Nanobody swaps against an HTH hxlR-type domain-containing protein

The site on this HTH hxlR-type domain-containing protein mixes two kinds of chemistry. Exposed nonpolar side chains lie among lysines and glutamates, so a binder has to cover greasy surface while leaving the neighbouring charges either paired or in water.

Target sequence: MDEKIEVYSAPFEYTLSIIGGKWKMVIMFWLSKCKIMRYGELKKSVKGITHKMLSSQLKELESDDIIVRKEYHQVPPKVEYFLSEKGLSLMPILEEMCKWGSLNFEDTSCTELKK

Starting nanobody (VHH): QWQLVESGGGLVQAGGSLRLSCTASGRISSDYAMGWYRQTAGNEREWVAYILRNGIIIYADSVKGRFTISRDNAKNTVYLQMNSLKPEDTAVYYCAAGDKKSRSPLIEEGIASWGQGTPVTVSS

Computed backbone of the complex, before any changes:
Amino acid sequence: MDEKIEVYSAPFEYTLSIIGGKWKMVIMFWLSKCKIMRYGELKKSVKGITHKMLSSQLKELESDDIIVRKEYHQVPPKVEYFLSEKGLSLMPILEEMCKWGSLNFEDTSCTELKK
Amino acid sequence: QWQLVESGGGLVQAGGSLRLSCTASGRISSDYAMGWYRQTAGNEREWVAYILRNGIIIYADSVKGRFTISRDNAKNTVYLQMNSLKPEDTAVYYCAAGDKKSRSPLIEEGIASWGQGTPVTVSS
């Protein structure tokens, strides 16, 4: 690949490398709504995720400075997660994804919602 | 160090509008996330709206579509236009500036400077 071509596509690919995959954006979504969450709360909220996967996804998100992990050294131990400023800057993208999903899910399901 | 001075609070009827201003003194620049928190009686301060250092704007869900944050860099001033006000918007509103080392403007520990607060009361 020509290096100049990679430069023009690099920002999009960088973004995918940070938020791509099945779980990261869902984790970020919950943190955007709940602001601060403990590990157990995230495990409950992100349906279908295993402990192994959640742990690895949180470590990757922290390494990329998308979330902050705050540890309180107390009994019982308390660990909280929240979006960093870099992570918060992705909220408008997540909101557009949610907007698109809402418009298309409702249209395609043809399911009467009691909600 | 540098100071944040708020203005524009007051009493307004539900459905009304107010515009808050926050002028920074000193050397505040685009290196800081600037925004607004609010505090109701007996509760912790909660964030409302921010202009992040990269220029991206975020809003709390409770104010989306009703509040607009903006910045006038020439005047070193941040504004919060509050429309369609509701009684639950009643609070003391604080201008806040995030530290350059701030991990998140949503966490009070990441705020380097606070304004004095400007009370807003929305009557029903």
């Amino acid at each position: 690949m020509d290096e100049k071509i990679e430069v023009y596509s690099a920002p999009f690919e960088y973004t995918l490398s940070i938020i791509g995959g099945k779980w990261k954006m869902v984790i970020m979504f919950w943190l955007s709504k709940c602001k601060i969450m403990r590990y157990g709360e995230l495990k409950k909220s992100v349906k279908g995720i295993t402990h192994k996967m959640l742990s690895s996804q949180l470590k990757e998100l922290e390494s990329d400075d998308i979330i902050v992990r705050k540890e309180y050294h107390q009994v019982p131990p308390k660990v909280e997660y929240f979006l960093s400023e870099k992570g918060l800057s992705l909220m408008p993208i997540l909101e557009e994804m949610c907007k698109w999903g809402s418009l298309n899910f409702e249209d395609t399901s043809c399911t009467e919602l009691k909600k | 160090q540098w100071q944040l001075v708020e203005s524009g609070g007051g009493l307004v009827q539900a459905g009304g509008s107010l515009r808050l201003s926050c002028t920074a003194s000193g050397r505040i620049s685009s290196d800081y996330a600037m925004g607004w928190y609010r505090q109701t009686a007996g509760n912790e301060r909660e964030w409302v709206a921010y202009i992040l250092r990269n220029g991206i704007i975020i809003y709390a869900d409770s104010v989306k579509g009703r509040f607009t944050i903006s910045r006038d860099n020439a005047k070193n001033t941040v504004y919060l236009q509050m429309n369609s006000l509701k009684p639950e918007d009643t609070a003391v509103y604080y201008c806040a500036a995030g530290d350059k080392k701030s991990r998140s403007p949503l966490i009070e520990e990441g705020i380097a400077s606070w304004g004095q607060g400007t009370p807003v009361t929305v009557s029903s």

Every structure and binding change here is computed from predicted interfaces rather than measured. Numbering runs sequentially along each chain and follows no antibody scheme. Target residues are always labelled as such, and all others belong to the binder.

At the start, CDR2 lies along a target helix, with L52 against target E85, L88 and S89, and R53 in a salt bridge with target E85. CDR3 reaches target I36, F82 and L88, while framework D61 and K64 pair with target K33 and E95, respectively. Each trial is compared with the reference, the best design so far, which is initially the starting nanobody.

1. I28->T/I56->V/K101->D/S102->N is predicted to improve binding and becomes the reference. In CDR3, N102 hydrogen-bonds to target D65 and the backbone of target E85 and K86, where serine had no steady contact. V56 still covers target S89 and P92, and positions 28 and 101 stay off the interface. N54 gains a hydrogen bond to target S89, though I58 and R103 lose contacts. The new polar bonds may explain the gain, but no swap is isolated.

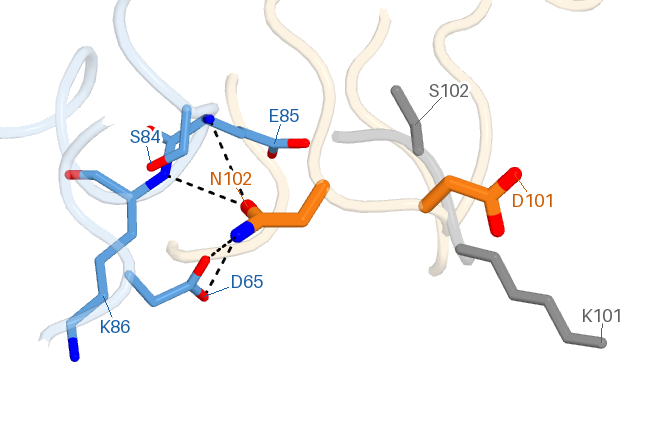
S102->N and K101->D near target D65, S84, E85 and K86, with old side chains in gray, new ones in orange and target residues in blue. Each close-up shows one of several predicted models, with close polar atoms joined by dashes; the text follows the consensus of the predictions, so the two can differ.

2. N102->Y/I107->L is predicted to be tolerated, with no clear gain, so the reference stays. Tyrosine gives up the hydrogen bonds of N102, while leucine, further along CDR3, keeps the contact with target I36 and F82. R103 recovers a backbone hydrogen bond to target E85, which may offset the loss.

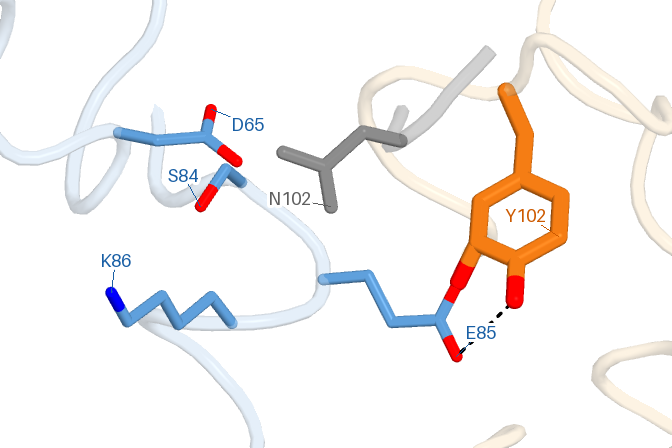
N102->Y beside target D65, S84, E85 and K86.

3. A33->D/D99->N/S104->M/L106->V is predicted to be very damaging and is dropped. In the reference, A33 and D99 graze target E85, S104 rests on target F82, and L106 on target L88. The variant cannot be placed reliably, so causes are guesses: D33 may repel the glutamate, and valine may fall short of the target leucine.

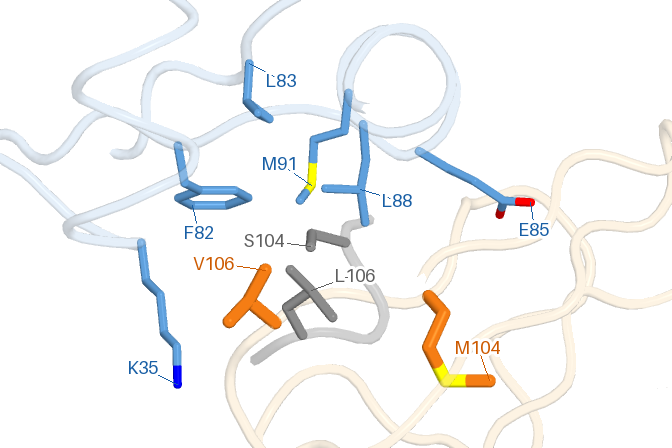
S104->M and L106->V laid onto the reference pose, near target K35, F82, E85 and L88.

4. T28->I/Y32->N/V56->I/N102->D is far less likely to bind, by the model, and is set aside. No dependable complex emerges. I28 and I56 merely restore starting residues, so suspicion falls on the other swaps. Aspartate puts a negative charge where N102 bonds to target D65, and Y32, though without steady target contact, may support the shape of CDR1.

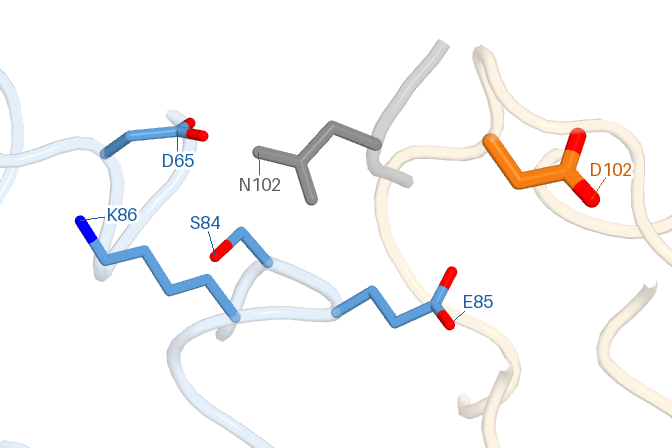
N102->D with target D65, S84, E85 and K86.

5. L52->H/N54->D/V56->I/I107->V is predicted to impair binding severely, and the reference stands. The model finds no convincing placement. Histidine brings a polar ring to the spot where L52 meets target L88, and aspartate adds an acid where N54 bonds to target S89, one helical turn from target E85. Either could unsettle CDR2, but the swaps cannot be separated.

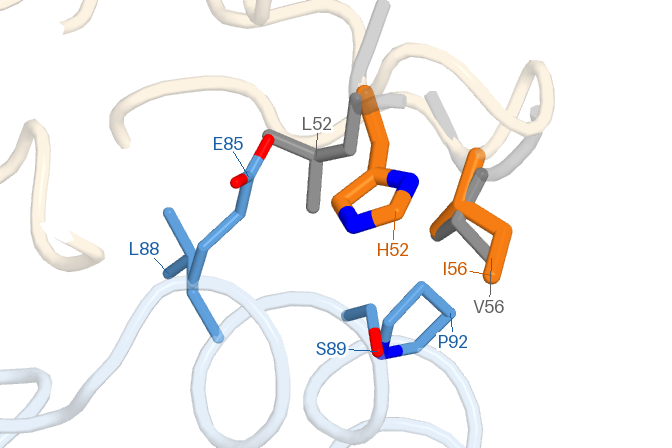
L52->H and V56->I near target E85, L88, S89 and P92.

6. L52->Y/R53->K/I58->Y/N102->S is predicted to be highly damaging and is not kept. Its position on the target is uncertain. L52 and I58 both lie against target L88 in the reference, and two tyrosines may be too bulky there. The same trial alters the salt-bridge partner of target E85 and removes the amide of N102.

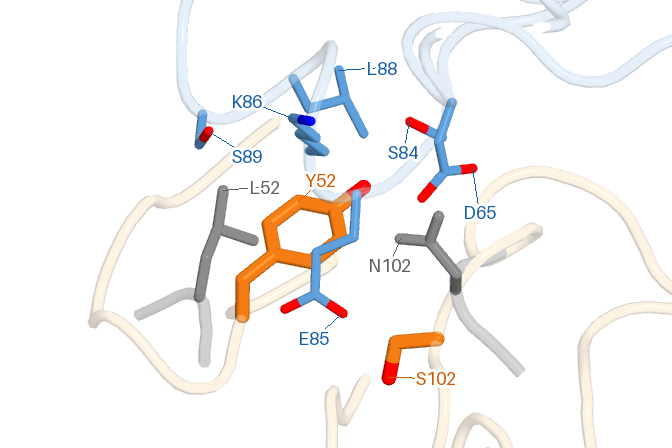
L52->Y and N102->S among target D65, E85, K86, L88 and S89.

7. With L52->M/R53->H/I57->L/I107->L, the nanobody is much less likely to bind, by the model, so nothing carries forward. There is no trustworthy complex to inspect. The sharpest chemical change is at position 53, since histidine is shorter than arginine and mostly neutral, a poor substitute in the salt bridge to target E85. The other swaps remain nonpolar but could also contribute.

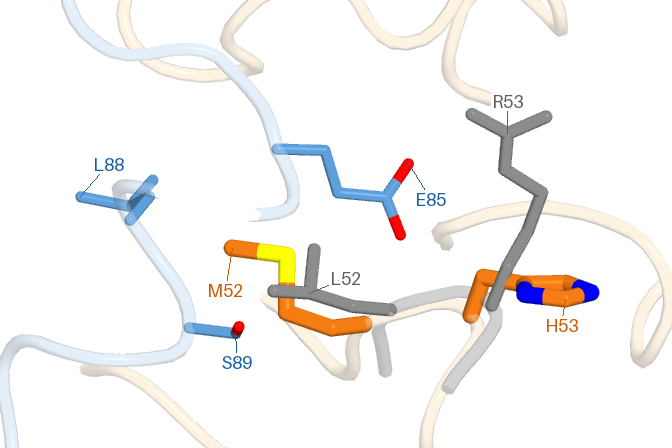
L52->M and R53->H beside target E85, L88 and S89.

8. A33->P/N102->D is predicted to be roughly neutral, leaving the reference unchanged. In CDR1, proline presses on target E85, which alanine only brushed. D102 loses the asparagine's hydrogen bonds and skims target V68 and F82, and E109 loses its salt bridge to target K70. Since aspartate is acceptable here, Y32->N becomes the likelier culprit in trial 4.

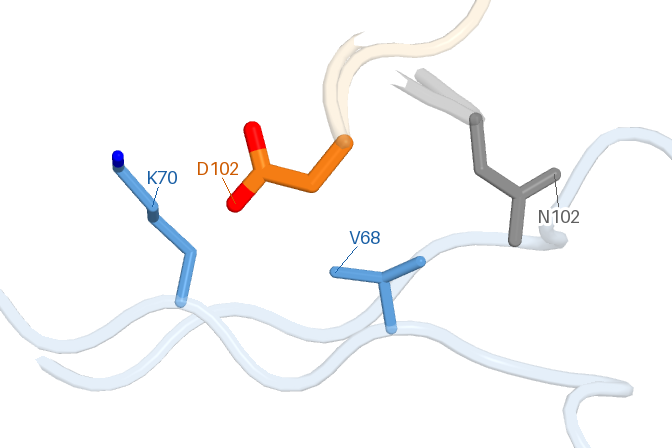
N102->D near target V68 and K70, with the old binder laid onto the new pose.

9. V56->S/N102->V is predicted to impair binding and is discarded. Serine hydrogen-bonds to the backbone of target S89 but leaves target P92, and V102 makes no lasting contact. Losing the N102 hydrogen bonds is tolerated in trials 2 and 8, so the missing nonpolar cover on the proline ring is the more plausible cost.

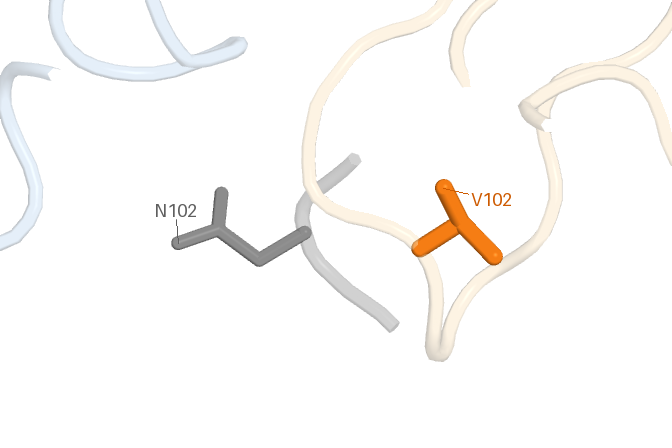
N102->V with the old binder laid onto the new pose and no target residue close enough to draw.

10. L52->V/N102->Y/S104->K/E109->D is predicted to be strongly damaging, and the reference holds. The binder shifts: V52 and P105 lose target L88, and position 104 leaves target F82. D109 keeps the salt bridge to target K70, while Y102 and K104 make backbone hydrogen bonds to target K86 and E85. These apparently do not compensate for the lost nonpolar packing.

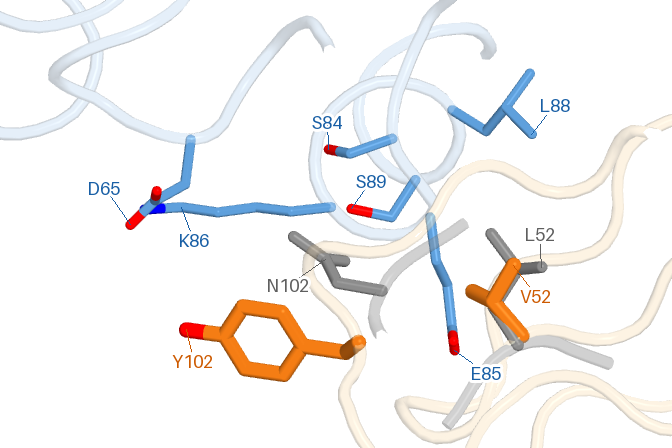
N102->Y and L52->V with target D65, E85, K86, L88 and S89.

11. I57->V/P105->M is about as likely to bind as the reference, by the model, and is not adopted. Position 57 only grazes target P92 with either side chain. Methionine sits more loosely on target L88 than proline did, but Y50 now meets that leucine and R103 meets target F82, perhaps balancing the exchange.

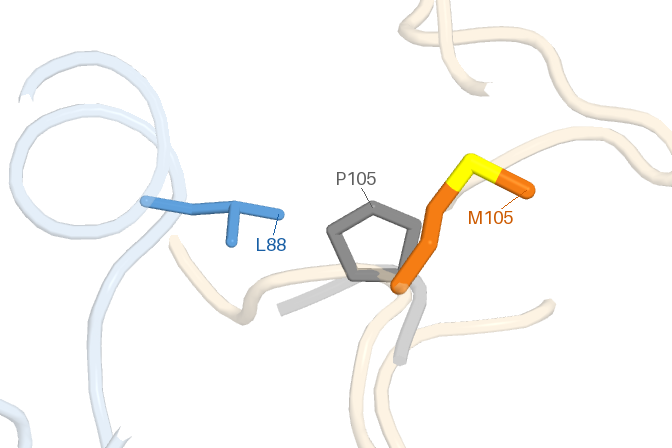
P105->M next to target L88.

12. V56->S/I57->A is predicted to be damaging, so the reference remains. S56 loses target P92 and scarcely reaches target S89, while A57 stays as marginal a contact as isoleucine. Together with trial 9, this suggests that position 56 needs a nonpolar side chain, although serine is tested alone in neither.

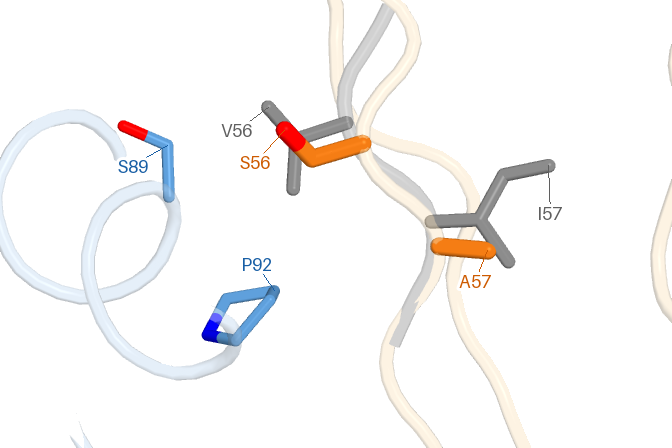
V56->S and I57->A by target S89 and P92.

13. R53->Q/S104->T is predicted to impair binding greatly and is rejected. The salt bridge, backbone hydrogen bond and packing between position 53 and target E85 all disappear. The nanobody adopts a different pose, with T104 bonded to target E71 where S104 had rested on target F82. Neutral glutamine may fail to anchor CDR2, though threonine could share the blame.

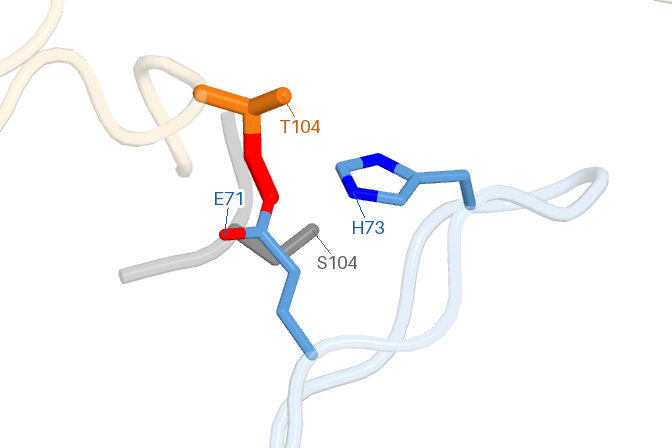
S104->T near target E71 and H73, with the old binder laid onto the new pose.

14. I107->V/I111->V is predicted to be advantageous, and both CDR3 swaps enter the reference. The smaller V107 keeps target I36 and trades target F82 for target K35, while position 111 remains off the interface. Framework W47 and CDR2 I58 now both meet target M91. Trimming CDR3 may let the nanobody settle more fully onto the nonpolar patch, with either swap responsible.

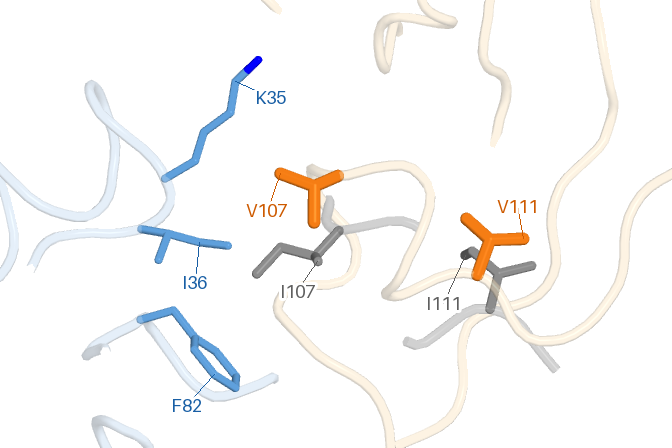
I107->V and I111->V with target K35, I36 and F82.

15. N102->W/V107->I is less likely to bind, by the model, and is dropped. N102 only brushes target F82 in the current reference, whereas tryptophan lies on target E85 and K86 and adds a backbone hydrogen bond. I107 returns from target K35 to target F82. The added contacts do not explain the decline, which may reflect tryptophan's bulk or the partial reversal of trial 14.

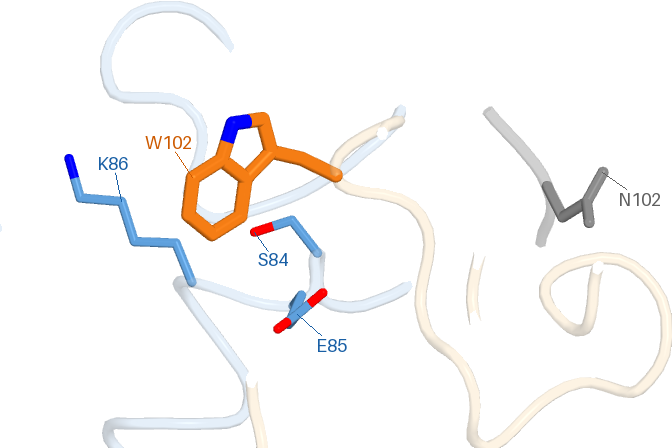
N102->W near target S84, E85 and K86, with the old binder laid onto the new pose.

16. I57->L/K100->P is predicted to improve binding, and the pair is carried forward. L57 grazes target P92 as isoleucine did, and position 100 has no steady contact before or after. Framework K64 gains packing against target E95. The contacts explain little, though proline may stiffen CDR3 in a useful shape.

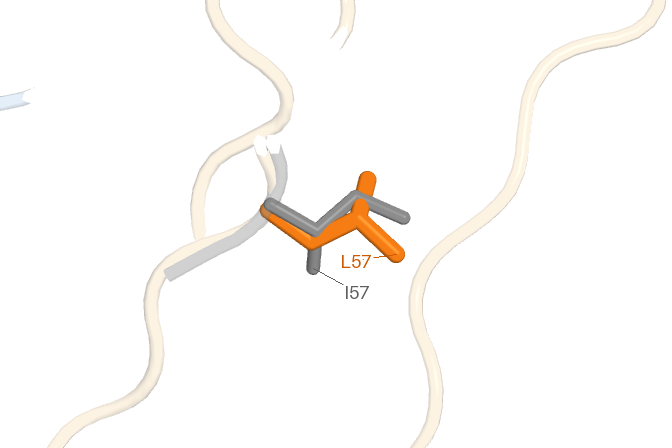
I57->L, with no target residue near enough to be drawn.

17. R53->W/R103->K is predicted to be severely damaging, and the reference is retained. The variant has no reliable placement. Tryptophan cannot form the salt bridge to target E85. In this reference, R103 lies on target I36, hydrogen-bonds to target Y72 and pairs with target E80, despite nearby target K78. Lysine keeps the charge but may not span those partners as arginine's broad guanidinium group does.

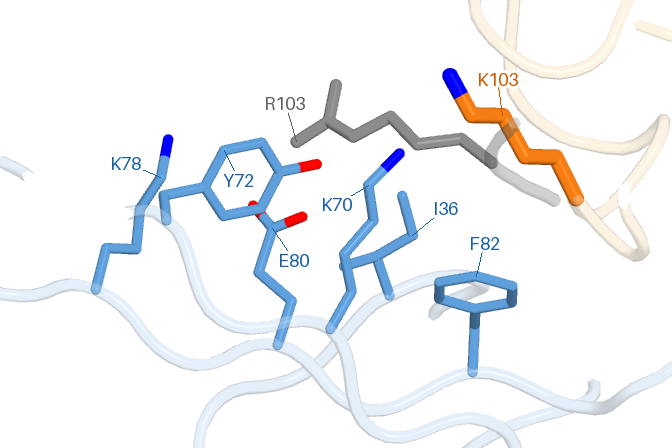
R103->K laid onto the reference pose, among target I36, K70, Y72, K78, E80 and F82.

18. A33->Y/R53->K is predicted to impair binding and is not taken up. Lysine preserves the backbone hydrogen bond and packing with target E85, but not the salt bridge. Y33 now presses on that glutamate, while L52 loses it and I58 loses target L88. A positive charge alone seems insufficient at position 53, although tyrosine may also crowd CDR2.

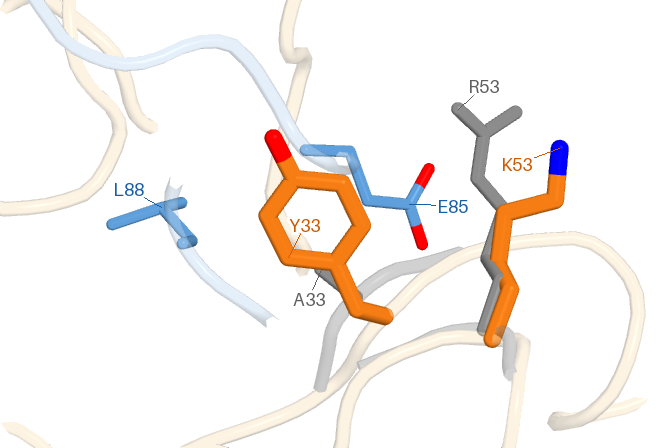
R53->K and A33->Y beside target E85 and L88.

19. R53->K/I58->Y/Y59->R/N102->H is far less likely to bind, by the model, and the reference stays. No credible complex is found. The swaps replace the arginine paired with target E85, the isoleucine covering target L88, M91 and P92, a tyrosine grazing target E95, and the asparagine now bonded to target K70. The first two swaps recur from trial 6, making them suspects without isolating either.

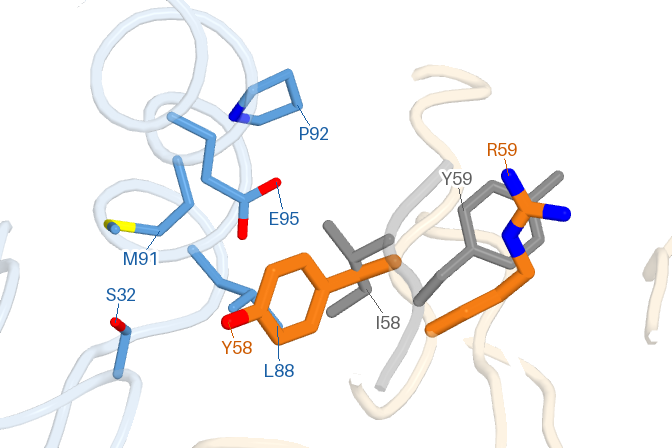
I58->Y and Y59->R near target S32, L88, M91, P92 and E95.

The best design overall comes from trial 16 and carries I28->T/I56->V/I57->L/K100->P/K101->D/S102->N/I107->V/I111->V. It is predicted to be far more likely to bind than the starting nanobody, and its interface is modelled with moderate confidence.

Final sequence: QWQLVESGGGLVQAGGSLRLSCTASGRTSSDYAMGWYRQTAGNEREWVAYILRNGVLIYADSVKGRFTISRDNAKNTVYLQMNSLKPEDTAVYYCAAGDPDNRSPLVEEGVASWGQGTPVTVSS

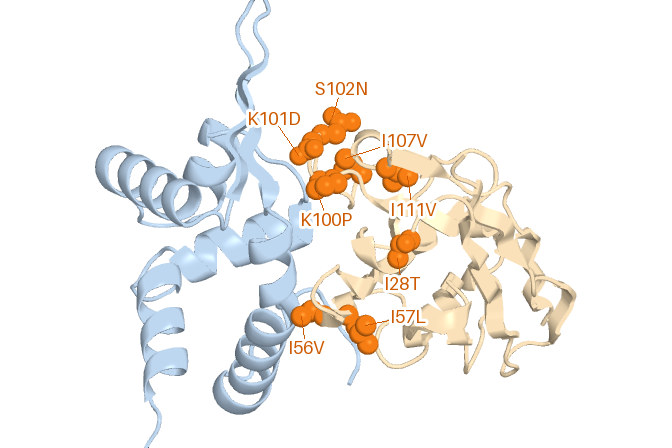
The whole final complex, with the target in pale blue, the binder in pale orange and side chains that differ from the start as orange spheres.

The predictions favor a binder that holds the target helix with aliphatic CDR2 side chains and an arginine. R53 pairs with target E85, while L52, V56 and I58 together cover target L88, S89, M91 and P92, helped by framework W47. D61 and K64 add salt bridges to target K33 and E95, though neither is varied.

In CDR3, the predictions favor small S104 on target F82, nonpolar P105 and L106 on target L88, a compact valine at 107 against target K35 and I36, and R103 reaching target Y72 and E80. Position 102 changes partners between models and appears less demanding. Positions with little or no contact also deserve attention, since every predicted gain includes a swap at one of them.

The predictions argue against replacing L52 or R53, even with similar residues, and against serine at 56 or tyrosine at 58. Every variant with one of these swaps fares worse in the model, but each also carries other changes, so these preferences remain inferences.